Side-chain swaps in an antibody against a Fervidobacterium ACT domain-containing protein

The target is an ACT domain-containing protein from Fervidobacterium, possibly a single domain of it: MEFEKLIVSVVNEMTYYLLKNGAHVVSTEIVTLERSFYIVLEARMNVKDEMLTELRKISKIKDHPELRYYSALATSVGNLQDIFIIAPNMKKFEVFEDDNGIKIEIFVER

The starting binder is an antibody Fv, made of heavy-chain and light-chain variable domains: VH: QVQLVQSGAEVKKPGASVKVSCKAFGYTFTDYAIHWVRQAPGQGLEWVGWINPDIDYARYAQKFQGRVTMTRDTSISTAYMELSRLRSDDTAVYYCARDNRPGAIELLSWGQGTMVTVSS VL: DIQMTQSPSSVSASVGDRVTIACQASQYVLNGVNWYQQRPGKAPQLLIYKTSTLHSGVPSRFSGSGSGTDFTLTINSLQPEDFATYYCQQSFLNLLTFGGGTKLEIK

Here is the predicted structure of the unmutated complex.
Amino acid sequence: MEFEKLIVSVVNEMTYYLLKNGAHVVSTEIVTLERSFYIVLEARMNVKDEMLTELRKISKIKDHPELRYYSALATSVGNLQDIFIIAPNMKKFEVFEDDNGIKIEIFVER
Amino acid sequence: QVQLVQSGAEVKKPGASVKVSCKAFGYTFTDYAIHWVRQAPGQGLEWVGWINPDIDYARYAQKFQGRVTMTRDTSISTAYMELSRLRSDDTAVYYCARDNRPGAIELLSWGQGTMVTVSS
Amino acid sequence: DIQMTQSPSSVSASVGDRVTIACQASQYVLNGVNWYQQRPGKAPQLLIYKTSTLHSGVPSRFSGSGSGTDFTLTINSLQPEDFATYYCQQSFLNLLTFGGGTKLEIK
């Protein structure tokens, strides 16, 4: 799979995840650089603690790359499979929330 | 206690470049983005861009795209903003500011500002 | 880029007055806005974040409200130290825009 297709697949998975969790609006920006991708997603929604717990497991992959081999972790974060495939290249995965929704920032290097 | 200390005032001719530094104290430099905001005399605040020092990645306001470069040196906890092809309307105080990571980016800690004067 | 239209550009008011400053985004901003106070010759200071949350140490006479595209800063019972310029700021998709500013002058 081309790296660009993997990036798009990850963004699709994240968008679907947000919609399934009740997002009313999802906004996405993908910035392509020579050797990297900067991605930000924002969603207007009521943010649930269970969702934050799931997303924070993804955030820990940057610090614990061995976790990317566990299919149980992928299952516990819904159908977010390609995010774990791209995890070795993921330099930033940050989750921010407030009363109005959630913002997810992703930085990936080839 | 968070502190941002900027380099001193600069006087430049049109067409030159200027590079302003911002040294961070009191926190882990790579944990937070550094924003640059300028203010022309008697005018409002204008966001120039930010750099995330951890991933060495910067985003710029459209107006400055192609003329500004933001860099950092993590070994000395210092961010830089370089503005090229200077014009007289680039005369302004240039601030660095650290964000504070809630859902809306808030600029809580500001440097003292660096006056850049562009005159022929 | 999202345009932030701030009104009025200036206002003269007396101590004790209620002042309302408006800020309108050119499109929906999910994160709301922050408000800054800038006194002459000083760097801006954070006043309100996430539309309505007062920063630590900010007097309760300040309040913020709004959602989507329309936001307001209100100062109840204006004090002499409130003479300053006020800016709104949005950060949708991690790109920032400030409003043009509102200069508050004390009569």
């Amino acid at each position: 799979m081309e790296f660009e297709k993997l990036i798009v697949s990850v963004v699709n998975e994240m968008t679907y995840y947000l919609l399934k969790n009740g997002a009313h609006v999802v906004s996405t920006e993908i910035v392509t650089l020579e050797r990297s991708f900067y991605i930000v997603l924002e969603a207007r929604m009521n943010v649930k603690d269970e969702m934050l717990t799931e997303l924070r497991k993804i955030s820990k992959i940057k610090d614990h790359p061995e976790l990317r081999y566990y299919s149980a972790l992928a299952t516990s974060v819904g159908n977010l499979q390609d995010i774990f495939i791209i995890a070795p290249n993921m330099k930033k995965f940050e989750v921010f929330e407030d009363d109005n929704g959630i913002k997810i920032e992703i930085f990936v290097e080839r | 206690q968070v502190q941002l200390v900027q380099s001193g005032a600069e006087v430049k001719k049109p067409g030159a470049s200027v590079k302003v530094s911002c040294k961070a104290f009191g926190y882990t430099f790579t944990d937070y983005a550094i924003h640059w905001v300028r203010q022309a005399p008697g005018q409002g605040l204008e966001w120039v861009g930010w750099i995330n020092p951890d991933i060495d990645y910067a985003r710029y306001a459209q107006k400055f795209q192609g003329r500004v470069t933001m860099t950092r040196d993590t070994s000395i906890s210092t961010a830089y903003m370089e503005l090229s092809r200077l014009r007289s309307d680039d005369t302004a105080v240039y601030y660095c500011a650290r964000d504070n990571r809630p859902g809306a980016i808030e600029l809580l800690s500001w440097g003292q500002g660096t006056m850049v004067t562009v005159s022929s | 880029d999202i345009q932030m239209t701030q009104s009025p550009s200036s206002v003269s008011a007396s101590v004790g007055d209620r002042v309302t400053i408006a800020c309108q985004a050119s499109q929906y901003v999910l994160n709301g806005v922050n408000w800054y106070q800038q006194r002459p010759g000083k760097a801006p200071q954070l006043l309100i974040y996430k539309t309505s949350t007062l920063h630590s140490g900010v007097p309760s006479r300040f309040s913020g409200s709004g959602s989507g595209t329309d936001f307001t800063l209100t100062i109840n019972s204006l004090q002499p130290e409130d003479f300053a310029t006020y800016y709104c700021q949005q950060s949708f998709l991690n790109l920032l825009t400030f409003g043009g500013g509102t200069k508050l002058e004390i009569k």

The site lies mostly on the target's beta strands. It mixes hydrophobic and aromatic residues, such as Tyr38, Val40 and Phe107, with charged ones, such as Glu29, Glu42, Lys92 and Lys103. Numbering runs sequentially along each chain rather than following an antibody scheme. All structures and binding effects here are model predictions, and experiments might disagree. Each candidate is built on and compared with the working design, meaning the best one so far.

The light-chain Leu93Arg candidate is predicted to have far lower affinity. Leu93, in CDR-L3, rests against target Ser27, Val40 and Glu42, and its backbone hydrogen bonds to Glu42. With arginine there, the model finds no reliable binding arrangement. A nearby glutamate might seem to invite a positive charge, but leucine's greasy fit against the valine probably matters more.

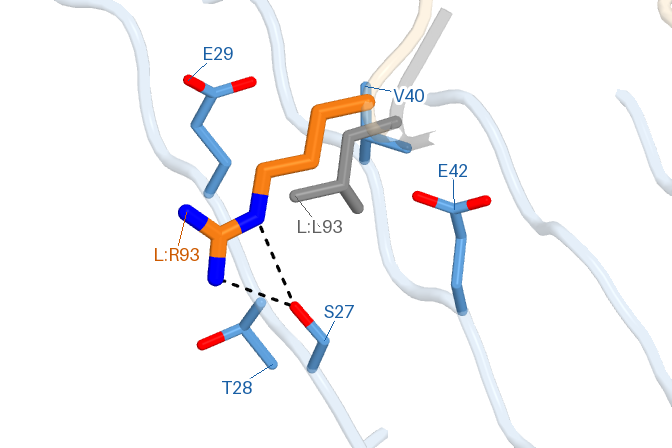
Light-chain Leu93Arg, with the old side chain in gray, the new one in orange, and target residues including Ser27, Val40 and Glu42 in blue. Dashes in these pictures mark polar contacts in a single prediction; the text counts only contacts that most of the models share.

Heavy-chain Asp54Tyr modifies CDR-H2, and predicted affinity falls sharply. Asp54 forms a salt bridge with target Lys92. Tyrosine removes the charge and adds a large ring. Either could be responsible, and the modelled complex is too uncertain to separate them.

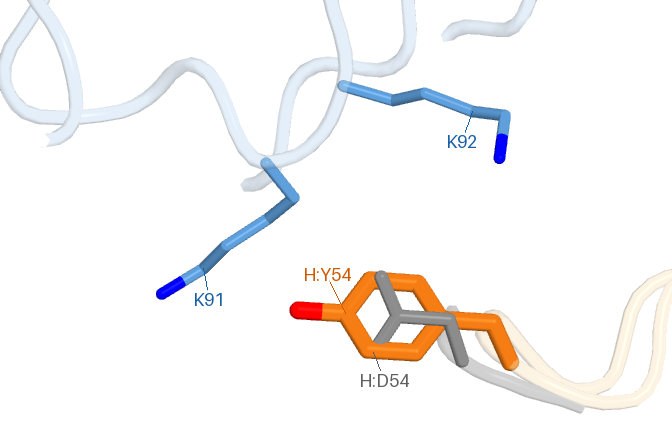
Heavy-chain Asp54Tyr beside target Lys91 and Lys92.

For this binder, heavy-chain Tyr57Ser/light-chain Ser91Gln is expected to hinder binding severely. Tyr57 lies against target Leu33, Tyr38 and Phe107, while the Ser91 backbone hydrogen bonds to target Lys103. A small serine could hardly cover the same hydrophobic patch as tyrosine, but with two swaps and no dependable structure, neither can be singled out.

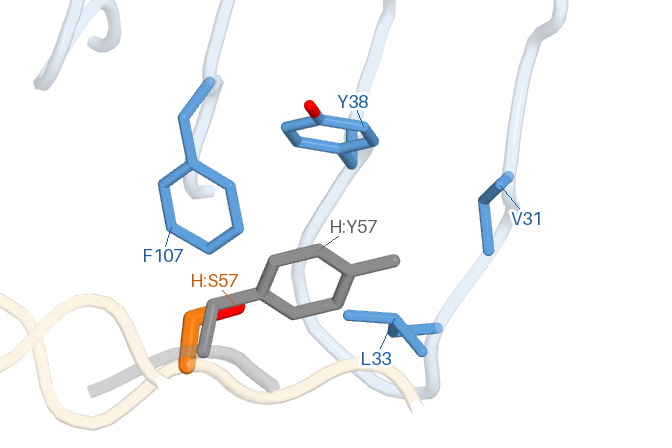
Heavy-chain Tyr57Ser, laid onto the working design's pose, near target Val31, Leu33, Tyr38 and Phe107.

Given heavy-chain Ile55Tyr, the model expects diminished binding. Ile55 sits against target Phe107. Aromatic rings often pair well, but this spot may only have room for something compact. That is an inference, since the tyrosine's placement is uncertain.

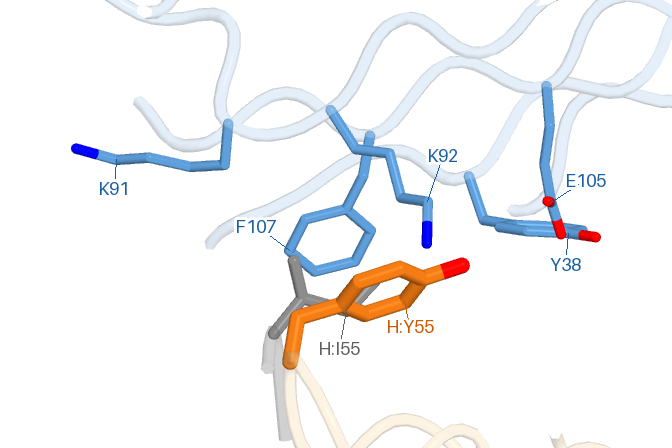
Heavy-chain Ile55Tyr with target Lys92, Phe107 and their neighbours.

When light-chain Ser91Gln/Leu93Lys is applied, modelled binding weakens greatly. The original residues make backbone hydrogen bonds to target Lys103 and Glu42 respectively, and no clear contacts can be assigned to their replacements. Trading leucine's packing for a positive charge echoes Leu93Arg, although Ser91Gln could also contribute.

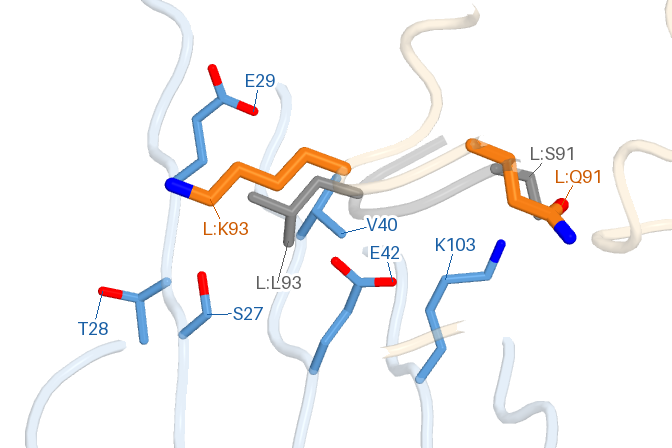
Light-chain Ser91Gln/Leu93Lys near target Ser27, Val40, Glu42 and Lys103.

With heavy-chain Trp50Leu, the antibody is predicted to bind much less tightly. Trp50 presses against target Tyr38, and the leucine candidate has no well-defined position on the target. Both side chains are hydrophobic, which suggests that the broad, flat surface of tryptophan is what counts.

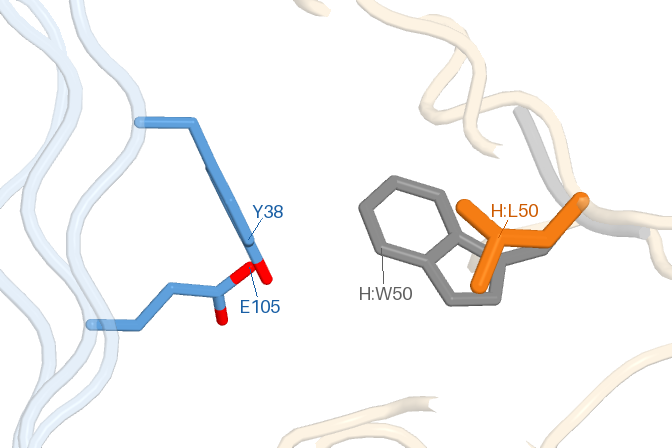
Heavy-chain Trp50Leu beside target Tyr38 and Glu105.

The heavy-chain Arg59Tyr swap is computed to be strongly affinity-lowering. Arg59 makes a salt bridge with target Glu29, which a neutral tyrosine cannot reproduce. The lost charge pair is a likely cause, though the model gives no trustworthy picture of the new contacts.

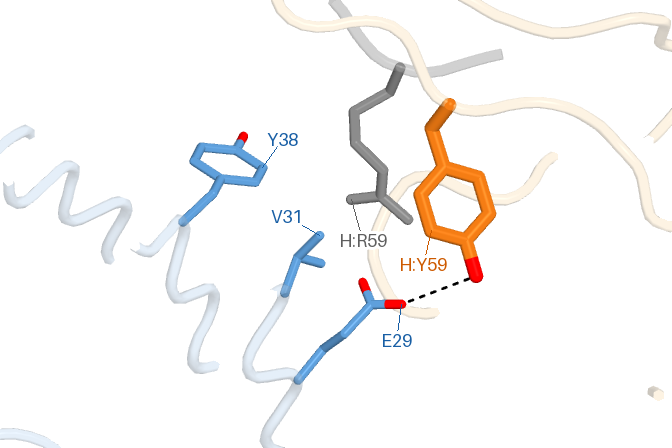
Heavy-chain Arg59Tyr near target Glu29, Val31 and Tyr38.

Light-chain Ser91Asp/Leu95Arg alters CDR-L3, and predicted affinity holds about steady. Asp91 forms a salt bridge with target Lys103 in place of serine's backbone hydrogen bond. Arg95, like the leucine before it, only grazes target Glu29.

Elsewhere, heavy-chain Arg59 meets target Tyr38, heavy-chain Arg101 pairs with target Glu105, and light-chain Leu30 reaches target Asn100. Light-chain Tyr28 loses its hydrogen bond to target Arg44. The rearrangement brings no clear net gain, so these swaps are not kept.

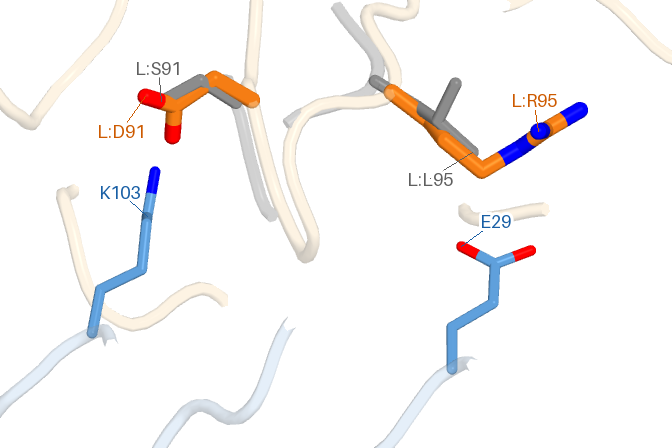
Light-chain Ser91Asp/Leu95Arg with target Glu29 and Lys103.

Heavy-chain Gly103Asn is roughly binding-neutral in the model. This CDR-H3 position keeps its backbone hydrogen bond to target Lys103, and the new side chain touches and hydrogen bonds to target Asp98. Light-chain Asn31 gains a hydrogen bond to target Glu42, while light-chain Tyr28 stops leaning on target Arg44. The new polar bonds may only repay the cost of shedding water. The working design is unchanged.

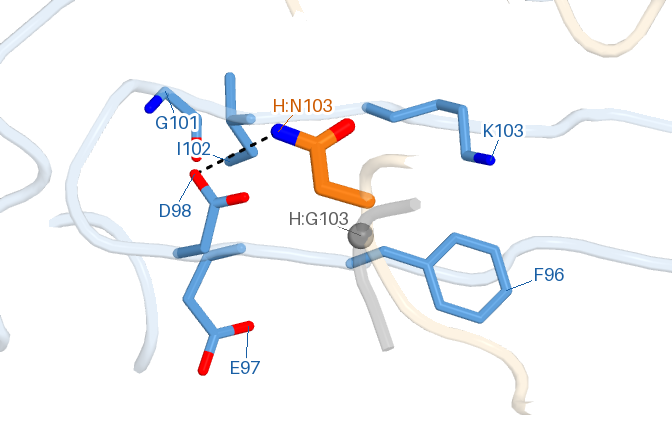
Heavy-chain Gly103Asn near target Phe96, Asp98 and Lys103.

Given light-chain Asn94Asp, the model expects greatly reduced binding. Asn94 hydrogen bonds to target Tyr38, Lys103 and Glu105 and lies against that lysine. Aspartate has nearly the same shape, but it lacks the amide's hydrogen bond donor and would put a negative charge beside the glutamate. This plausibly explains why no convincing complex emerges.

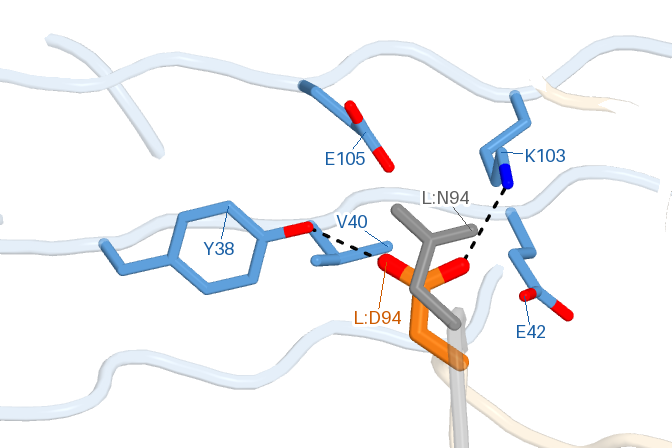
Light-chain Asn94Asp among target Tyr38, Lys103, Glu105 and nearby residues.

When heavy-chain Arg101Gly/light-chain Ser91Asp is applied, the predicted hold on the target weakens drastically. In the working design, Arg101 has no consistent target contact and Ser91 bonds to target Lys103 through its backbone. The candidate's own contacts are unresolved. Ser91Asp is tolerated alongside light-chain Leu95Arg, so suspicion falls on losing Arg101, perhaps through loop shape or overall charge, but neither swap is tested alone. The starting sequence is still the working design.

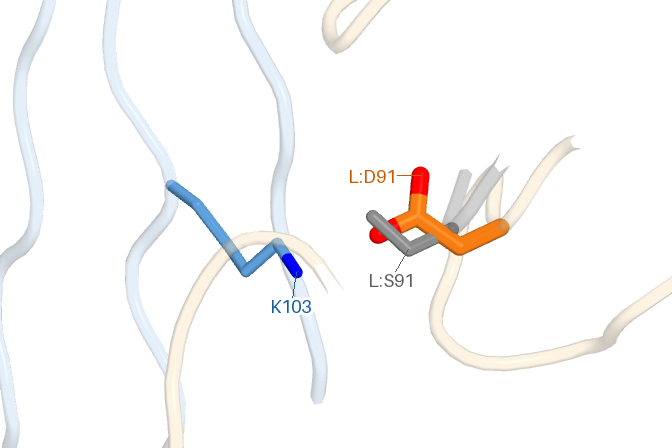
Light-chain Ser91Asp beside target Lys103.

With heavy-chain Gly103Ile, the antibody is predicted to bind more tightly. Glycine offers only a backbone hydrogen bond to target Lys103, whereas isoleucine nestles against target Phe96, Glu97, Asp98, Gly101, Ile102 and Lys103. The backbone bond to that lysine now comes from heavy-chain Pro102, and light-chain Tyr28 loses its packing with target Arg44. The branched hydrocarbon seems to fill space that glycine leaves empty. This candidate becomes the working design.

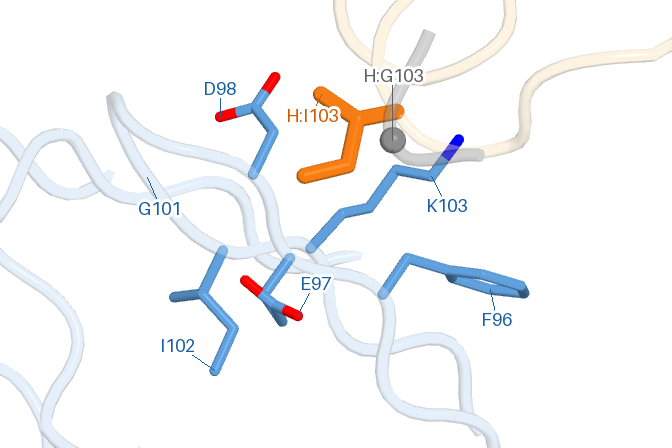
Heavy-chain Gly103Ile with target Phe96, Glu97, Asp98, Gly101, Ile102 and Lys103.

The heavy-chain Ile103Arg swap is computed to be roughly affinity-preserving. Arginine retains most of isoleucine's packing, adds salt bridges to target Glu42 and Asp98, and hydrogen bonds to the backbone of target Ala43. Its own backbone bonds to target Lys103. However, light-chain Leu93 loses its backbone bond to target Glu42. That loss and the cost of burying a charge may cancel the gains. Isoleucine stays.

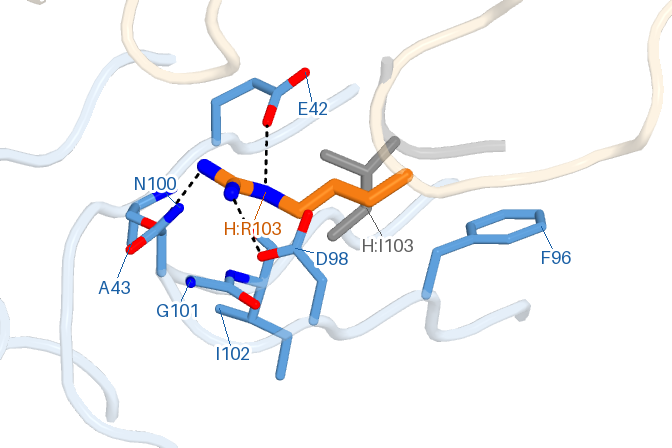
Heavy-chain Ile103Arg near target Glu42, Ala43, Phe96 and Asp98.

Heavy-chain Pro102Gly changes the neighbouring position, and predicted affinity rises. Both residues make the same backbone hydrogen bond to target Lys103, so the contacts do not explain the gain. Perhaps removing proline's rigid ring lets the loop settle with less strain. The swap joins Gly103Ile in the working design.

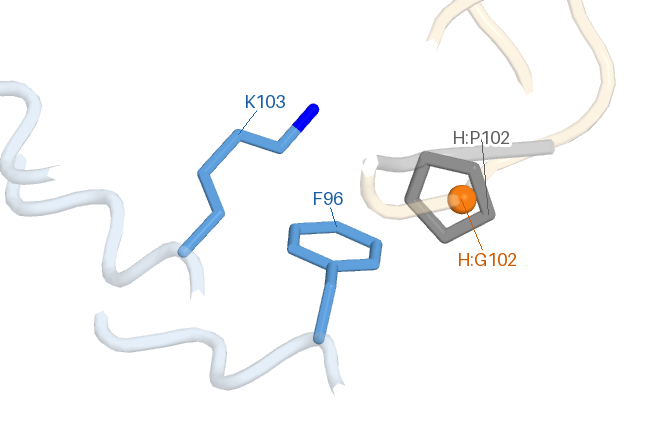
Heavy-chain Pro102Gly beside target Phe96 and Lys103.

For this binder, light-chain Leu93Tyr is expected to hinder binding badly. Tyrosine still touches target Ser27 and Val40, reaches Thr28 and Glu29, and hydrogen bonds to the Thr28 backbone. But leucine's packing and backbone bond with target Glu42 disappear. Light-chain Phe92 also loses its packing against that glutamate, as does light-chain Asn94 against target Lys103. The larger ring appears to unseat CDR-L3, and leucine is retained.

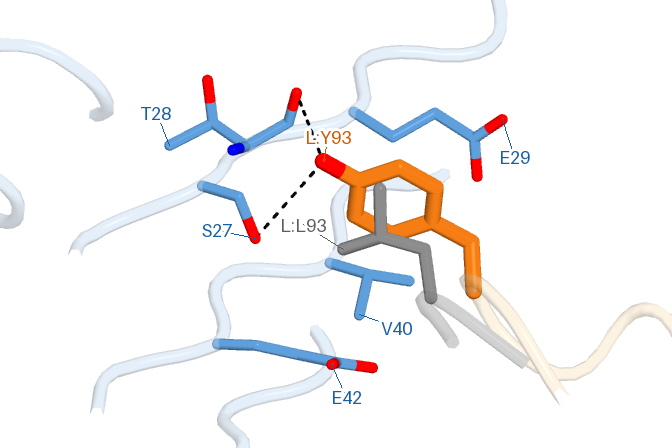
Light-chain Leu93Tyr with target Ser27, Thr28, Glu29, Val40 and Glu42.

Given heavy-chain Asn52Asp/light-chain Leu95Lys, the model expects improved binding. Asn52 only brushes target Lys92, and Leu95 scarcely reaches target Glu29. Each replacement turns that marginal contact into a salt bridge. Matching the target's charges is a reasonable explanation, though the share owed to each swap is unknown. Both are carried forward.

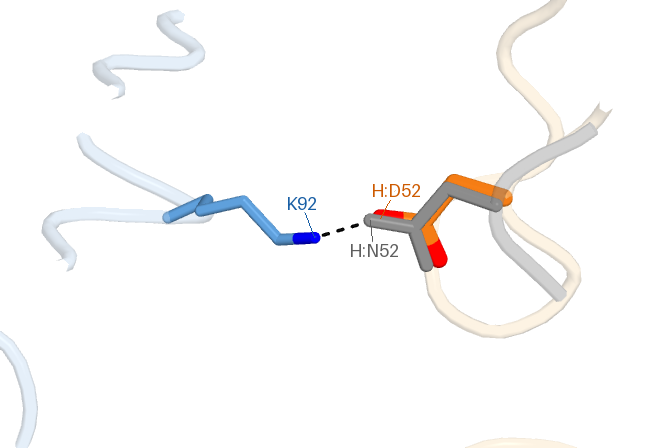
Heavy-chain Asn52Asp beside target Lys92.

The best design overall combines heavy-chain Asn52Asp/Pro102Gly/Gly103Ile with light-chain Leu95Lys. Its interface is modelled with confidence, and it is predicted to bind far better than the start.

Its sequence is: VH: QVQLVQSGAEVKKPGASVKVSCKAFGYTFTDYAIHWVRQAPGQGLEWVGWIDPDIDYARYAQKFQGRVTMTRDTSISTAYMELSRLRSDDTAVYYCARDNRGIAIELLSWGQGTMVTVSS VL: DIQMTQSPSSVSASVGDRVTIACQASQYVLNGVNWYQQRPGKAPQLLIYKTSTLHSGVPSRFSGSGSGTDFTLTINSLQPEDFATYYCQQSFLNKLTFGGGTKLEIK

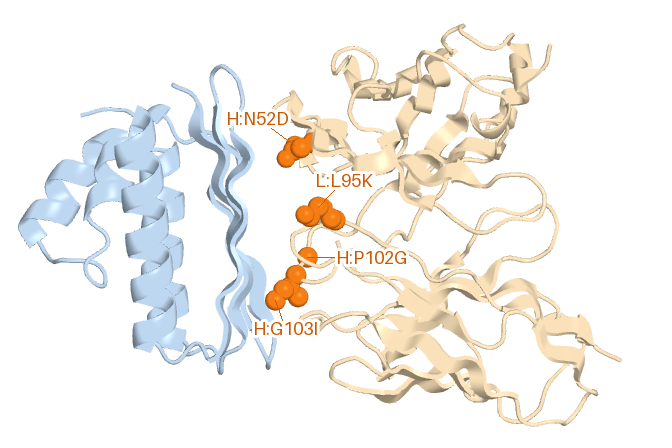
The whole final complex, with the target in pale blue, the binder in pale orange, and side chains that differ from the start as orange spheres.

Against this target, the predictions favor closely fitted hydrophobic side chains. On the heavy chain, that means aromatic Trp50 and Tyr57 around target Tyr38, compact Ile55 against target Phe107, and Ile103 on the patch around target Phe96, with a flexible Gly102 beside it. Asparagine at heavy-chain 103 only matches glycine, while arginine, which covers much of the same patch, matches isoleucine. On the light chain, Leu93 fits against target Val40 and Glu42, and the neutral Asn94 links target Tyr38, Lys103 and Glu105. Light-chain Tyr28, Leu30 and Phe92 also line the interface, though no candidate tests them.

The predictions also favor complementary charges. Heavy-chain Arg59 and light-chain Lys95 both pair with target Glu29. Target Lys92 takes an acidic CDR-H2 partner, which is Asp54 at the start and Asp52 in the final design. Heavy-chain Arg101 looks worth keeping too, since it ends up paired with target Glu94 and resting on target Phe96.

The changes to avoid, by the same predictions, are a positive charge or bulky ring at light-chain 93, an acid at light-chain 94, tyrosine at heavy-chain 54, 55 or 59, and a smaller side chain at heavy-chain 50 or, less certainly, 57. New contacts seem to help most when they fill open space or meet an opposite charge while leaving the existing CDR-L3 contacts intact.